# An antibody Fv against a Nocardioides STAS domain-containing protein

The target, a STAS domain-containing protein from Nocardioides: MFSSLALHAPSAHLVVDGELDAFTAAELRSRLDEAIDRGCVHFTVDASAVTFVDAGALGMLVGLRNAVAPYGGTVSVAAASPRFRLVAEVAGLDAAFDLDLLPAVTAEPSHRPSTYPDRSRVLTP

The starting Fv: VH: EVQLVESGGGLVQPGGSLRLSCEASEITISSYLMNWVRQAPGKGLEWVSIINKRGTTDYADSVKGRFTISRDNSKNTMYLQMNSLRAEDTAVYYCARIVYKAAFDFWGQGTLVTVSS VL: QSVLTQPPSVSAAPGQKVTISCSGSSSNIGILAVSWYQQLPGTAPKLLIYDNNKRQSGIPDRFSGSKSGTSATLGITGLQTGDEADYYCGTLDLSTEELVFGGGTKLTVL

Predicted complex (target, then binder):
């Protein structure tokens, strides 16, 4: 697994290339924690060259989001695969990762259920 | 109010096929994470398949390659095409909606599939 | 067998309290939200608790949920005979990327 991390506080840009699993995600998390210590709170993750993403990778991204949320920080995932998007949607993390920023085919208006986070489809009573 | 109505269950021989339908009212199914969940007689709940708002699908390993979830938005109906059926597929099949953080907030009443010679 | 482990049965007298446990792992309950379902005999499951501890609309406050570490707990106080049912926990499991349920707990009200 190869990665690059560019720091321009308060933002950081991460590019991941290869397999991202629970083992490699722990190593990557250490580097991200150092970026947080340097004042980065807005992370963009480019996963376009990732060959495998599993539960460990999603868990790492959730942990990163939780670490920066108290500071008003964000984690967005660029080039998310349809499968990554599906797992994130099920977990209720699609808004937290800015997954709704991708261009979409025009969709029919929808009934929104009960309260969701504001950055996703929200049902208003 | 909101209703999810399953149909298409029945008796089928091993190796056979069935197509289940889930028709929704009072909600637009393309706006939600729609699922099939099954329950074998006397057993617990088992997630089977999901289709998201964008049409991306996924399956439990136990049915992958044999079952296909799909949706017809003009009929507000979700389907489960079940091929190469086995005795262990015998269950009540529920249509269920996820609204928030993996919570199934609406369930249909189920349709029984029996796979037996 | 089951990714989420529940006791197969629990029992208590009317008016008493019972708890139902759900043991998972760091790949599911440890990091993601847990939900609880009631299934009365011959009926579809009904959502009781979502997001660990939030009651679904219409669910009485004698039902409660909590989570600690990799385990979740459903609490039921003031037990009534109508509470006799099967109870399931559910969550997303990141190790398999599947939605999973516990094996279920049969509650008997004696």
């Amino acid at each position: 697994m190869f990665s690059s991390l560019a720091l321009h506080a308060p933002s950081a840009h991460l590019v991941v290339d290869g397999e991202l699993d629970a083992f490699t995600a722990a190593e990557l998390r250490s580097r991200l924690d150092e970026a947080i210590d340097r004042g980065c709170v807005h992370f963009t993750v480019d996963a376009s060259a990732v060959t495998f993403v599993d539960a460990g990778a999603l868990g790492m991204l959730v942990g990163l989001r939780n670490a920066v949320a108290p500071y008003g920080g964000t984690v967005s995932v660029a080039a998310a695969s349809p499968r990554f998007r599906l797992v994130a949607e099920v977990a209720g993390l699609d808004a937290a990762f800015d997954l709704d920023l991708l261009p979409a085919v025009t969709a029919e208006p929808s009934h929104r259920p009960s309260t969701y986070p504001d950055r996703s489809r929200v049902l208003t009573p | 109010e909101v209703q999810l109505v399953e149909s298409g269950g029945g008796l089928v021989q091993p190796g056979g096929s069935l197509r289940l339908s889930c028709e929704a009212s009072e909600i637009t199914i393309s706006s939600y994470l729609m699922n099939w969940v099954r329950q074998a007689p006397g057993k617990g709940l088992e997630w089977v398949s999901i289709i998201n708002k964008r049409g991306t699908t996924d399956y439990a390993d136990s049915v992958k390659g044999r079952f296909t979830i799909s949706r017809d938005n003009s009929k507000n109906t979700m389907y489960l095409q079940m091929n190469s059926l086995r005795a262990e597929d015998t269950a009540v099949y529920y249509c269920a909606r996820i609204v928030y953080k993996a919570a199934f907030d609406f369930w249909g009443q189920g349709t029984l599939v029996t796979v037996s010679s | 067998q089951s990714v989420l482990t529940q006791p197969p049965s629990v029992s208590a007298a009317p008016g008493q309290k019972v708890t139902i446990s759900c043991s998972g792992s760091s790949s599911n309950i440890g990091i993601l939200a847990v939900s609880w379902y009631q299934q009365l005999p011959g009926t579809a499951p009904k959502l009781l608790i979502y997001d660990n501890n939030k009651r679904q609309s219409g669910i009485p406050d004698r039902f409660s949920g909590s989570k600690s570490g990799t385990s979740a707990t459903l609490g039921i106080t003031g037990l009534q005979t109508g509470d006799e049912a099967d109870y399931y926990c559910g969550t997303l499991d990141l190790s398999t990327e599947e939605l999973v349920f516990g094996g279920g707990t049969k509650l008997t009200v004696l």

The site was mostly helical, with a hydrophobic patch of Leu86, Val87, Val90 and Ala91 bordered by Arg83, Arg85 and Glu89. The heavy chain's CDR-H2 lay over Leu86, while the light chain's CDR-L3 reached from Val90 across to Ala55 and Leu58.

Nobody made or assayed these binders, so every structure and binding effect here is a prediction. H: and L: mark the antibody's heavy and light chains, each numbered sequentially, and residues without a prefix belong to the target. Each variant was built on, and compared with, the template, meaning the best design up to that point.

## Around Arg83 and Val90

H:p.Asp58Tyr/H:p.Arg97Tyr was flagged as probably looser than the starting template. In CDR-H2, H:Asp58 had formed a salt bridge with Arg83. Tyrosine offered a hydrogen bond instead and leaned on Leu86, and the pose shifted, perhaps to accommodate the ring. H:97 made no lasting contact either way, but could have mattered within the antibody.

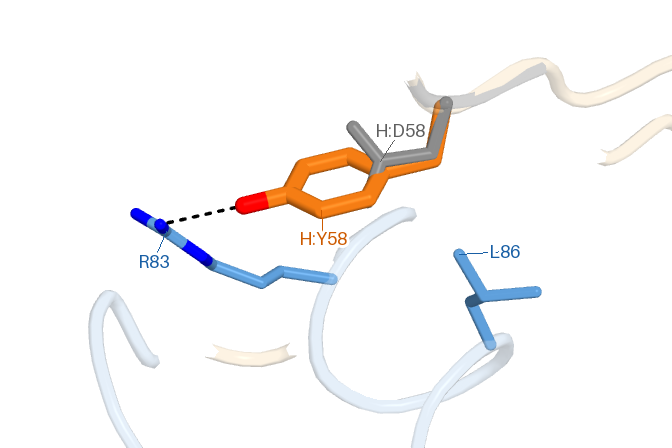
H:p.Asp58Tyr beside Arg83 and Leu86, with the old side chain gray, the new one orange and target residues blue. The close-ups each come from a single predicted structure, whose polar contacts are dashed; the text goes by what most predictions agree on, which may be fewer bonds.

Where H:p.Lys101Ser/L:p.Leu92Val was made, predicted affinity slipped, and no reliable pose emerged. H:Lys101 had only grazed Val90, Ala91 and Gly92, whereas L:Leu92 had rested against Val90 and Ala91. The shorter valine may have fallen short of that hydrophobic surface.

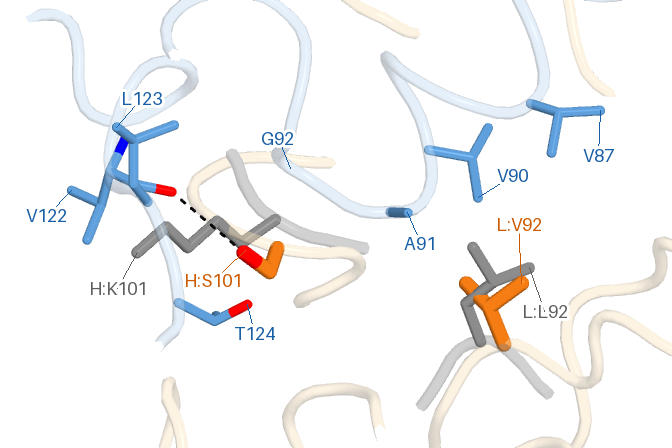
H:p.Lys101Ser/L:p.Leu92Val near Val90, Ala91 and Gly92.

The computed outcome of H:p.Tyr32Phe/H:p.Thr57Asn/H:p.Ile98Arg was a greatly destabilized complex, with no dependable pose. H:Tyr32 had brushed Pro113, H:Thr57 had brushed Leu86, and H:Ile98 had no regular partner on the target. So little contact could hardly explain the loss; disturbed loop shapes were one possibility.

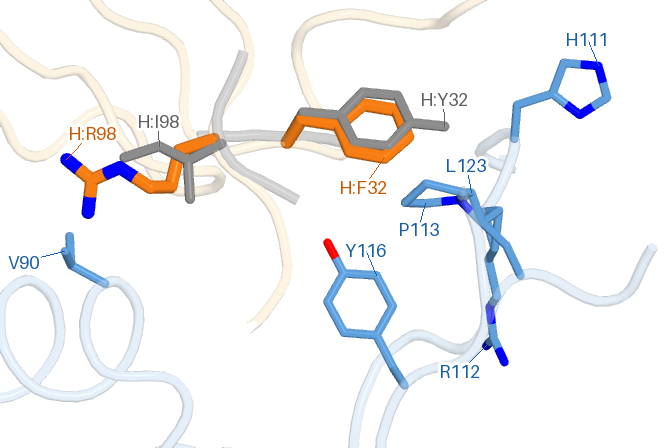
H:p.Tyr32Phe/H:p.Ile98Arg overlaid near Val90, Pro113 and Tyr116.

H:p.Asp58Asn/H:p.Val99Glu/H:p.Lys101Ala was flagged as probably tighter in the prediction, and became the template. H:Asn58 gave up the salt bridge and only skimmed Arg83 and Leu86. In CDR-H3, H:99 stopped leaning on Tyr116, and H:Ala101 kept the lysine's faint touch on Val90 through Gly92. The contacts did not explain the gain, though removing a charge beside that nonpolar patch may have helped.

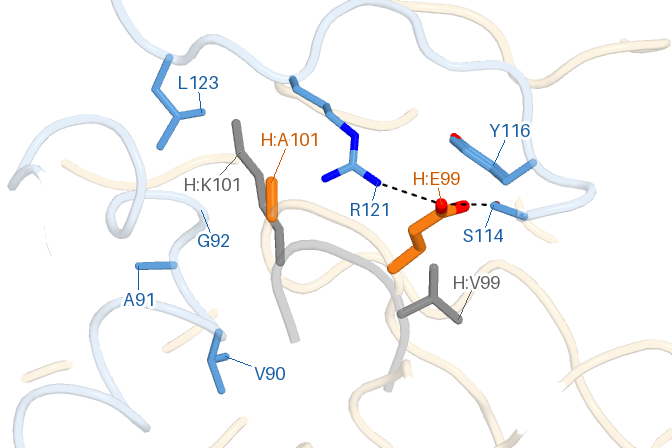
H:p.Val99Glu/H:p.Lys101Ala with Val90, Ala91, Gly92 and Tyr116.

Where H:p.Ser30Met/H:p.Asn58Asp/H:p.Asp105Leu was introduced, modelled affinity was preserved, and the template stayed. The salt bridge from H:58 to Arg83 returned and, in a shifted pose, H:Lys64 no longer sat near that like charge. H:30 and H:105 remained off the target. With or without the bridge, then, a design could fare about equally well.

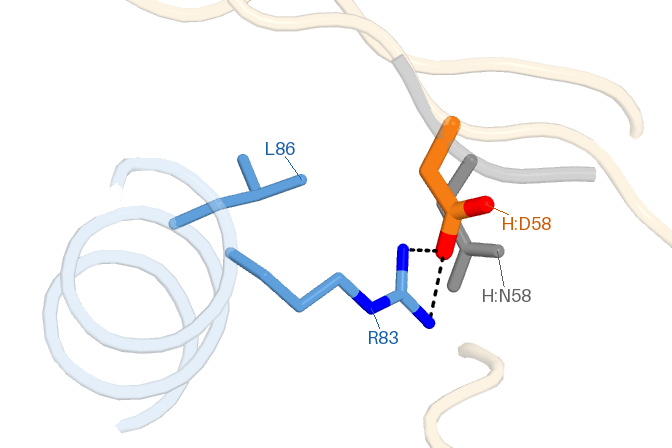
H:p.Asn58Asp next to Arg83 and Leu86.

## The Arg85 rim and the CDR1 loops

The outcome of H:p.Arg54Ile/L:p.Leu32Asp was a much less stable predicted complex, without a trustworthy pose. H:Arg54 had lain against Arg85 despite their shared positive charge, and L:Leu32 had just reached Ala91. Isoleucine removed the repulsion but offered a charged rim nothing polar, while aspartate brought charge toward a nonpolar surface. Either mismatch could have been responsible.

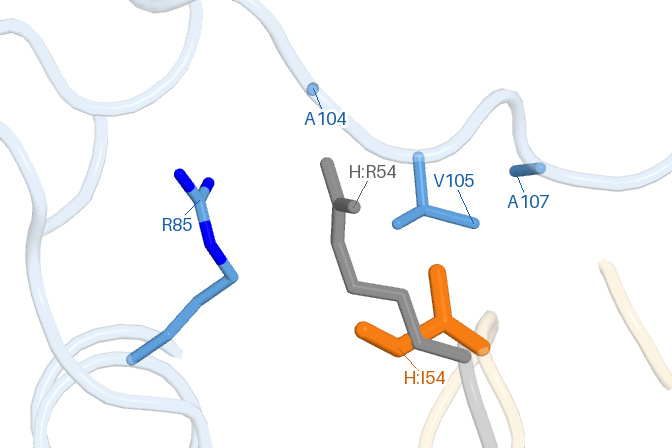
H:p.Arg54Ile overlaid near Arg85, Ala104 and Val105.

H:p.Ser31Ile/H:p.Tyr32Trp/L:p.Tyr50Ala was flagged as probably indistinguishable from the template in modelled binding. None of these positions had held a steady contact in the template. After a shift in pose, H:Ile31 met Ala104 and H:Trp32 hydrogen-bonded to Glu108, while L:50 stayed clear. These additions outside the helical site brought no net benefit.

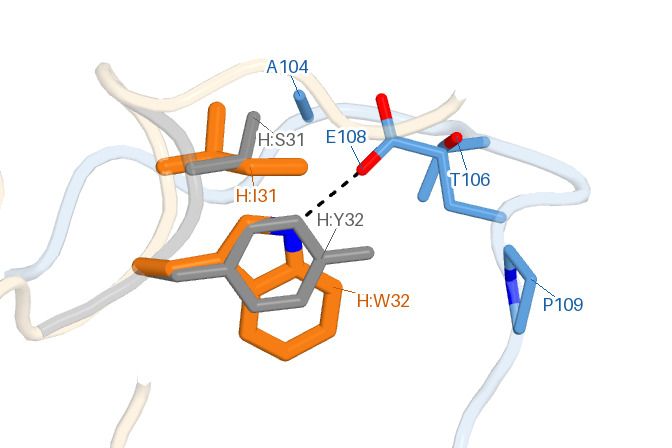
H:p.Ser31Ile/H:p.Tyr32Trp with Ala104, Thr106 and Glu108.

Where H:p.Thr57Ile/L:p.Asp51Glu was made, predicted affinity fell steeply. H:57 still grazed Leu86, and L:51 still had no target partner. The shifted pose even brought L:Leu32 onto Ala91 and L:Leu94 onto Asp54, and parted H:Lys64 from Arg83, so the contacts left the decline unexplained.

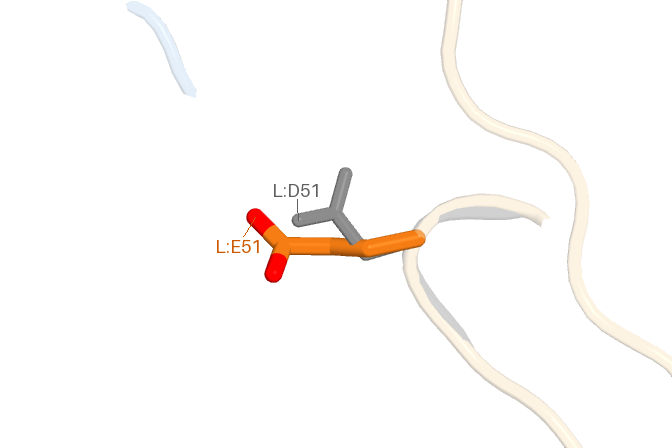
L:p.Asp51Glu, with no target residue near enough to draw.

## The hydrophobic patch and its surroundings

The modelled outcome of H:p.Ile50Arg/H:p.Phe106Met/L:p.Asp51Pro was severe destabilization, leaving no credible pose. Only H:Ile50 had been in steady contact, against Leu86. A long, charged arginine plausibly suited that greasy spot poorly, although the other two mutations could have strained the antibody itself.

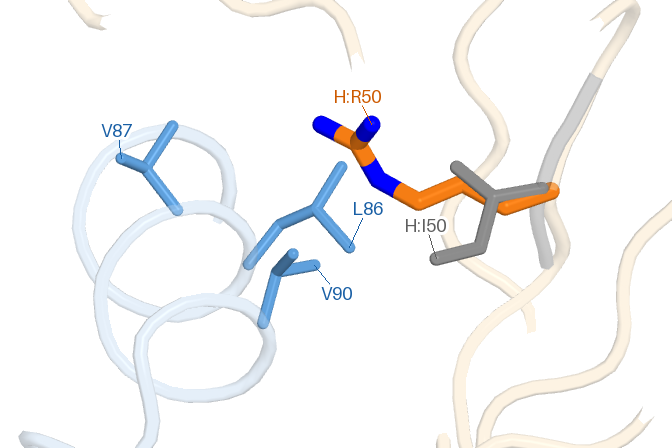
H:p.Ile50Arg overlaid by Leu86, Val87 and Val90.

H:p.Ser30Pro/L:p.Ala33Leu was flagged as probably on a par with the template in predicted affinity. Both positions had been out of contact. With the pose shifted, H:Pro30 brushed Thr106 and L:Leu33 settled against Leu123, near the target's C terminus. Once more, extra peripheral contact went unrewarded.

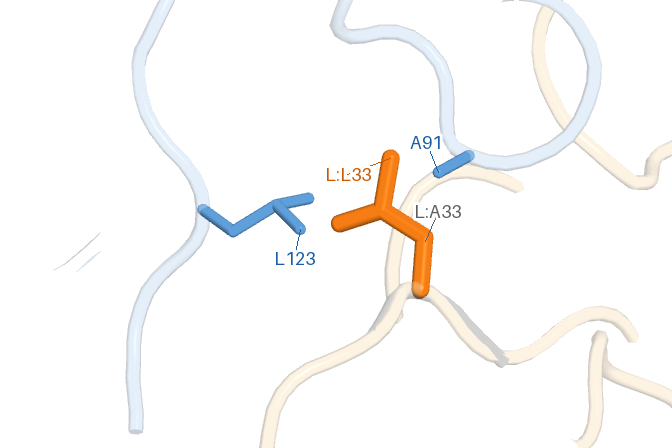
L:p.Ala33Leu with Ala91 and Leu123.

Where H:p.Thr57Asp/H:p.Tyr100Asn/L:p.Leu99Asp was introduced, computed affinity dropped sharply, and the pose could not be placed with confidence. H:Thr57 and H:Tyr100 had lightly touched Leu86 and Gly92, respectively, but L:Leu99 had sat on Val90, where burying a carboxylate would likely be costly. Replacing H:Thr57 had again accompanied a large loss, though never as a lone mutation.

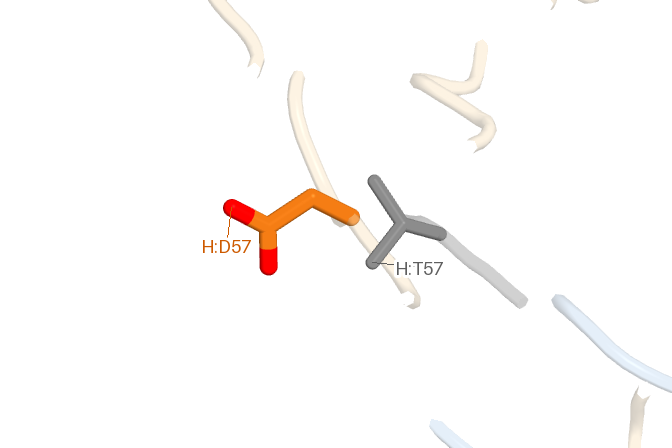
H:p.Thr57Asp, with no target residue within drawing range.

## CDR-L2 and the target's tail

The outcome of H:p.Arg97Gln/L:p.Tyr50Phe/L:p.Arg55Asn was essentially unchanged predicted stability. All three positions had lacked steady contacts, and L:55 still did. In the shifted pose H:Gln97 grazed Arg121, L:Phe50 and H:Tyr100 gathered on Tyr116, and L:Lys54 hydrogen-bonded to it. Engaging this proline-rich, possibly flexible tail seemed to be worth little.

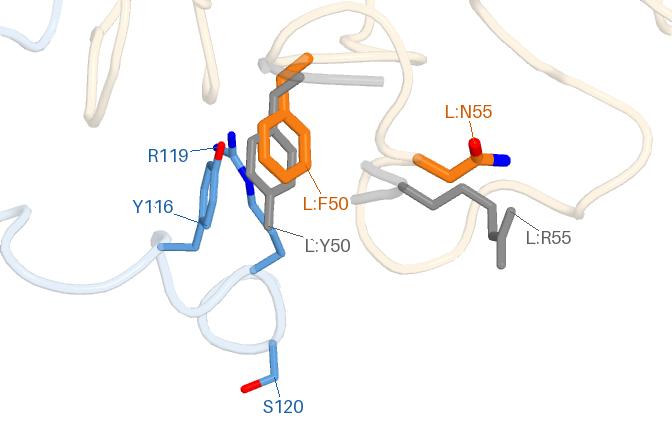
L:p.Tyr50Phe/L:p.Arg55Asn with Tyr116, Arg119 and Ser120.

H:p.Thr28Ser/H:p.Arg97Leu/L:p.Ser57Asp was flagged as probably no different from the template in computed binding. The pose moved, but none of these residues held the target before or after. H:97 had now tolerated both glutamine and leucine, suggesting that its charge was dispensable.

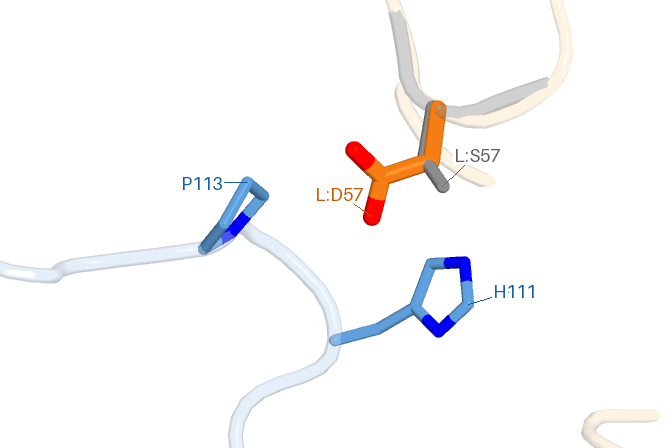
L:p.Ser57Asp with His111 and Pro113.

## CDR-L3 and Arg83

Where H:p.Asn58His/L:p.Ser95Gly was made, expected affinity slipped. H:His58 pressed on Leu86, which asparagine had only skimmed, and L:95 gained a faint touch on Ala55. The pose shifted, and H:Lys64 left Arg83. Both rings tried at H:58 had now met Leu86 in poorer variants, hinting that a small side chain fitted better, although glycine could also have loosened CDR-L3.

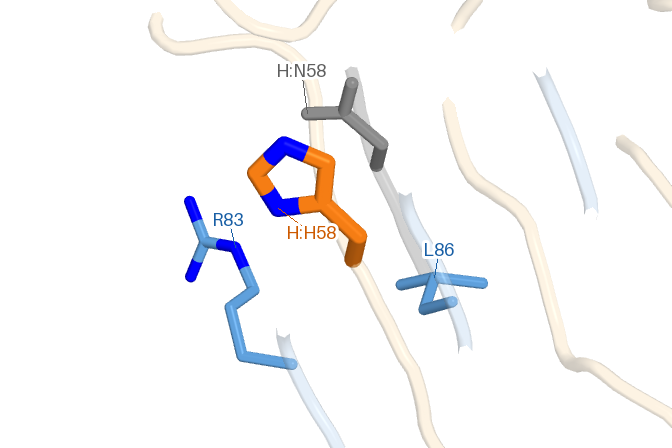
H:p.Asn58His beside Arg83 and Leu86.

The predicted outcome of L:p.Gln56Trp/L:p.Ser95Arg/L:p.Glu97Asp was a destabilized complex. L:Glu97 had paired with Arg83 while lying against it and Val87; the shorter aspartate kept only the salt bridge. L:95 remained out of contact. The shifted pose drew L:Trp56, H:Tyr100 and H:Asp105 to Tyr116 and moved H:Lys64 from Arg83, yet these changes apparently did not make up for the lost packing.

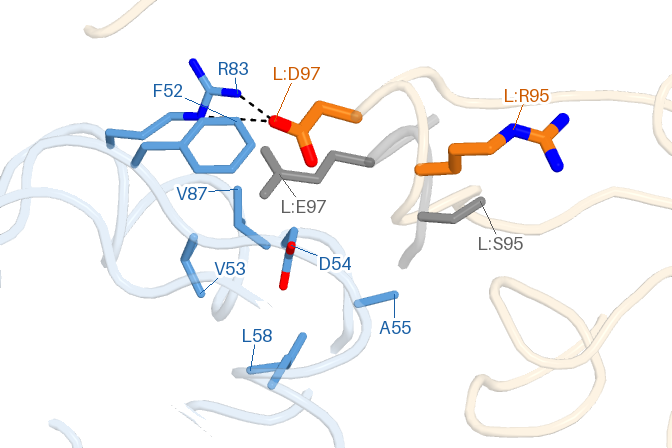
L:p.Ser95Arg/L:p.Glu97Asp with Ala55, Leu58, Arg83 and Val87.

## CDR-H2 at Arg85

H:p.Arg54Tyr/H:p.Glu99Gly/L:p.Asp51Gly was flagged as probably looser in the model. H:54 left Arg85 for Ala104, and the shifted pose let L:Glu97 hydrogen-bond to the backbone of Val53. Neither H:99 nor L:51 engaged the target before or after. Losing the Arg85 contact may have hurt, as may the flexibility of the glycines.

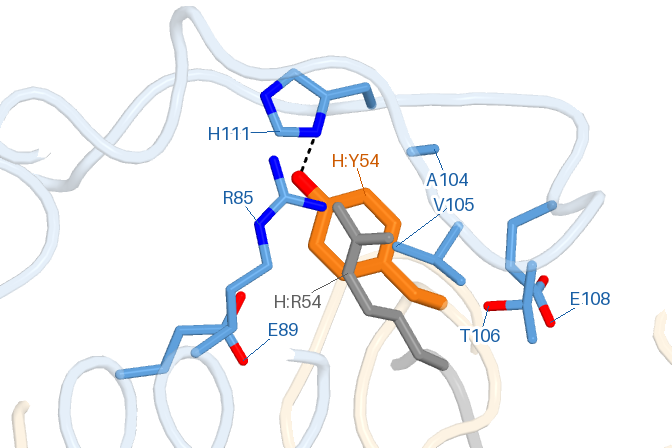
H:p.Arg54Tyr with Arg85, Glu89 and Ala104.

Where H:p.Arg54Glu/L:p.Leu32Ile was made, predicted affinity climbed, and this variant became the template. H:Glu54 still lay against Arg85 but turned repulsion into a salt bridge, at the price of sitting near Glu89. As the pose shifted, L:32 traded its faint touch on Ala91 for packing against Val62, and L:Ile31 gained a backbone hydrogen bond to Asn66. Both mutations made chemical sense, and their contributions could not be separated.

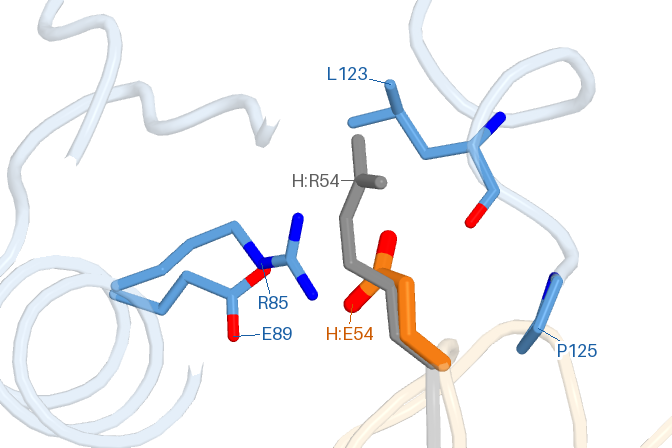
H:p.Arg54Glu with Arg85 and Glu89.

## What this site asks of a binder

That last template was the best design, carrying H:p.Arg54Glu/H:p.Asp58Asn/H:p.Val99Glu/H:p.Lys101Ala/L:p.Leu32Ile. It was predicted to bind far better than the start, with moderate confidence in the interface.

Its sequence: VH: EVQLVESGGGLVQPGGSLRLSCEASEITISSYLMNWVRQAPGKGLEWVSIINKEGTTNYADSVKGRFTISRDNSKNTMYLQMNSLRAEDTAVYYCARIEYAAAFDFWGQGTLVTVSS VL: QSVLTQPPSVSAAPGQKVTISCSGSSSNIGIIAVSWYQQLPGTAPKLLIYDNNKRQSGIPDRFSGSKSGTSATLGITGLQTGDEADYYCGTLDLSTEELVFGGGTKLTVL

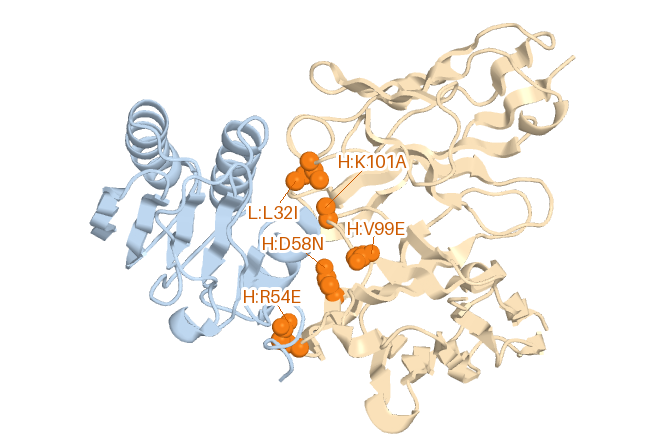
The final complex, with the target pale blue, the binder pale orange and the side chains that differ from the start as orange spheres.

The predictions favored nonpolar cover for the helical patch: H:Ile50 on Leu86, H:Leu33, L:Leu92 and L:Leu99 around Val90, L:Leu94 on Leu58, and L:Ile31 and L:Ile32 on Val62. H:Thr56 added packing on Pro82 and Leu86. Hydrogen bonds ran from H:Asn52 to Glu89 and between the backbones of H:Ala102 and Val90.

At the rim, they favored glutamates long enough both to pack and to pair with the arginines, H:Glu54 at Arg85 and L:Glu97 at Arg83. At H:58, a small polar residue sufficed.

Since mutations always came in groups, the cautions are inferences. The predictions argued against charge at H:50, L:32 or L:99, shortening L:Leu92 or L:Glu97, rings at H:58, and replacing H:Thr57 or L:Asp51. They gave no reason to chase contacts along the target's tail, and favored instead keeping the hydrophobic patch covered and its flanking arginines paired.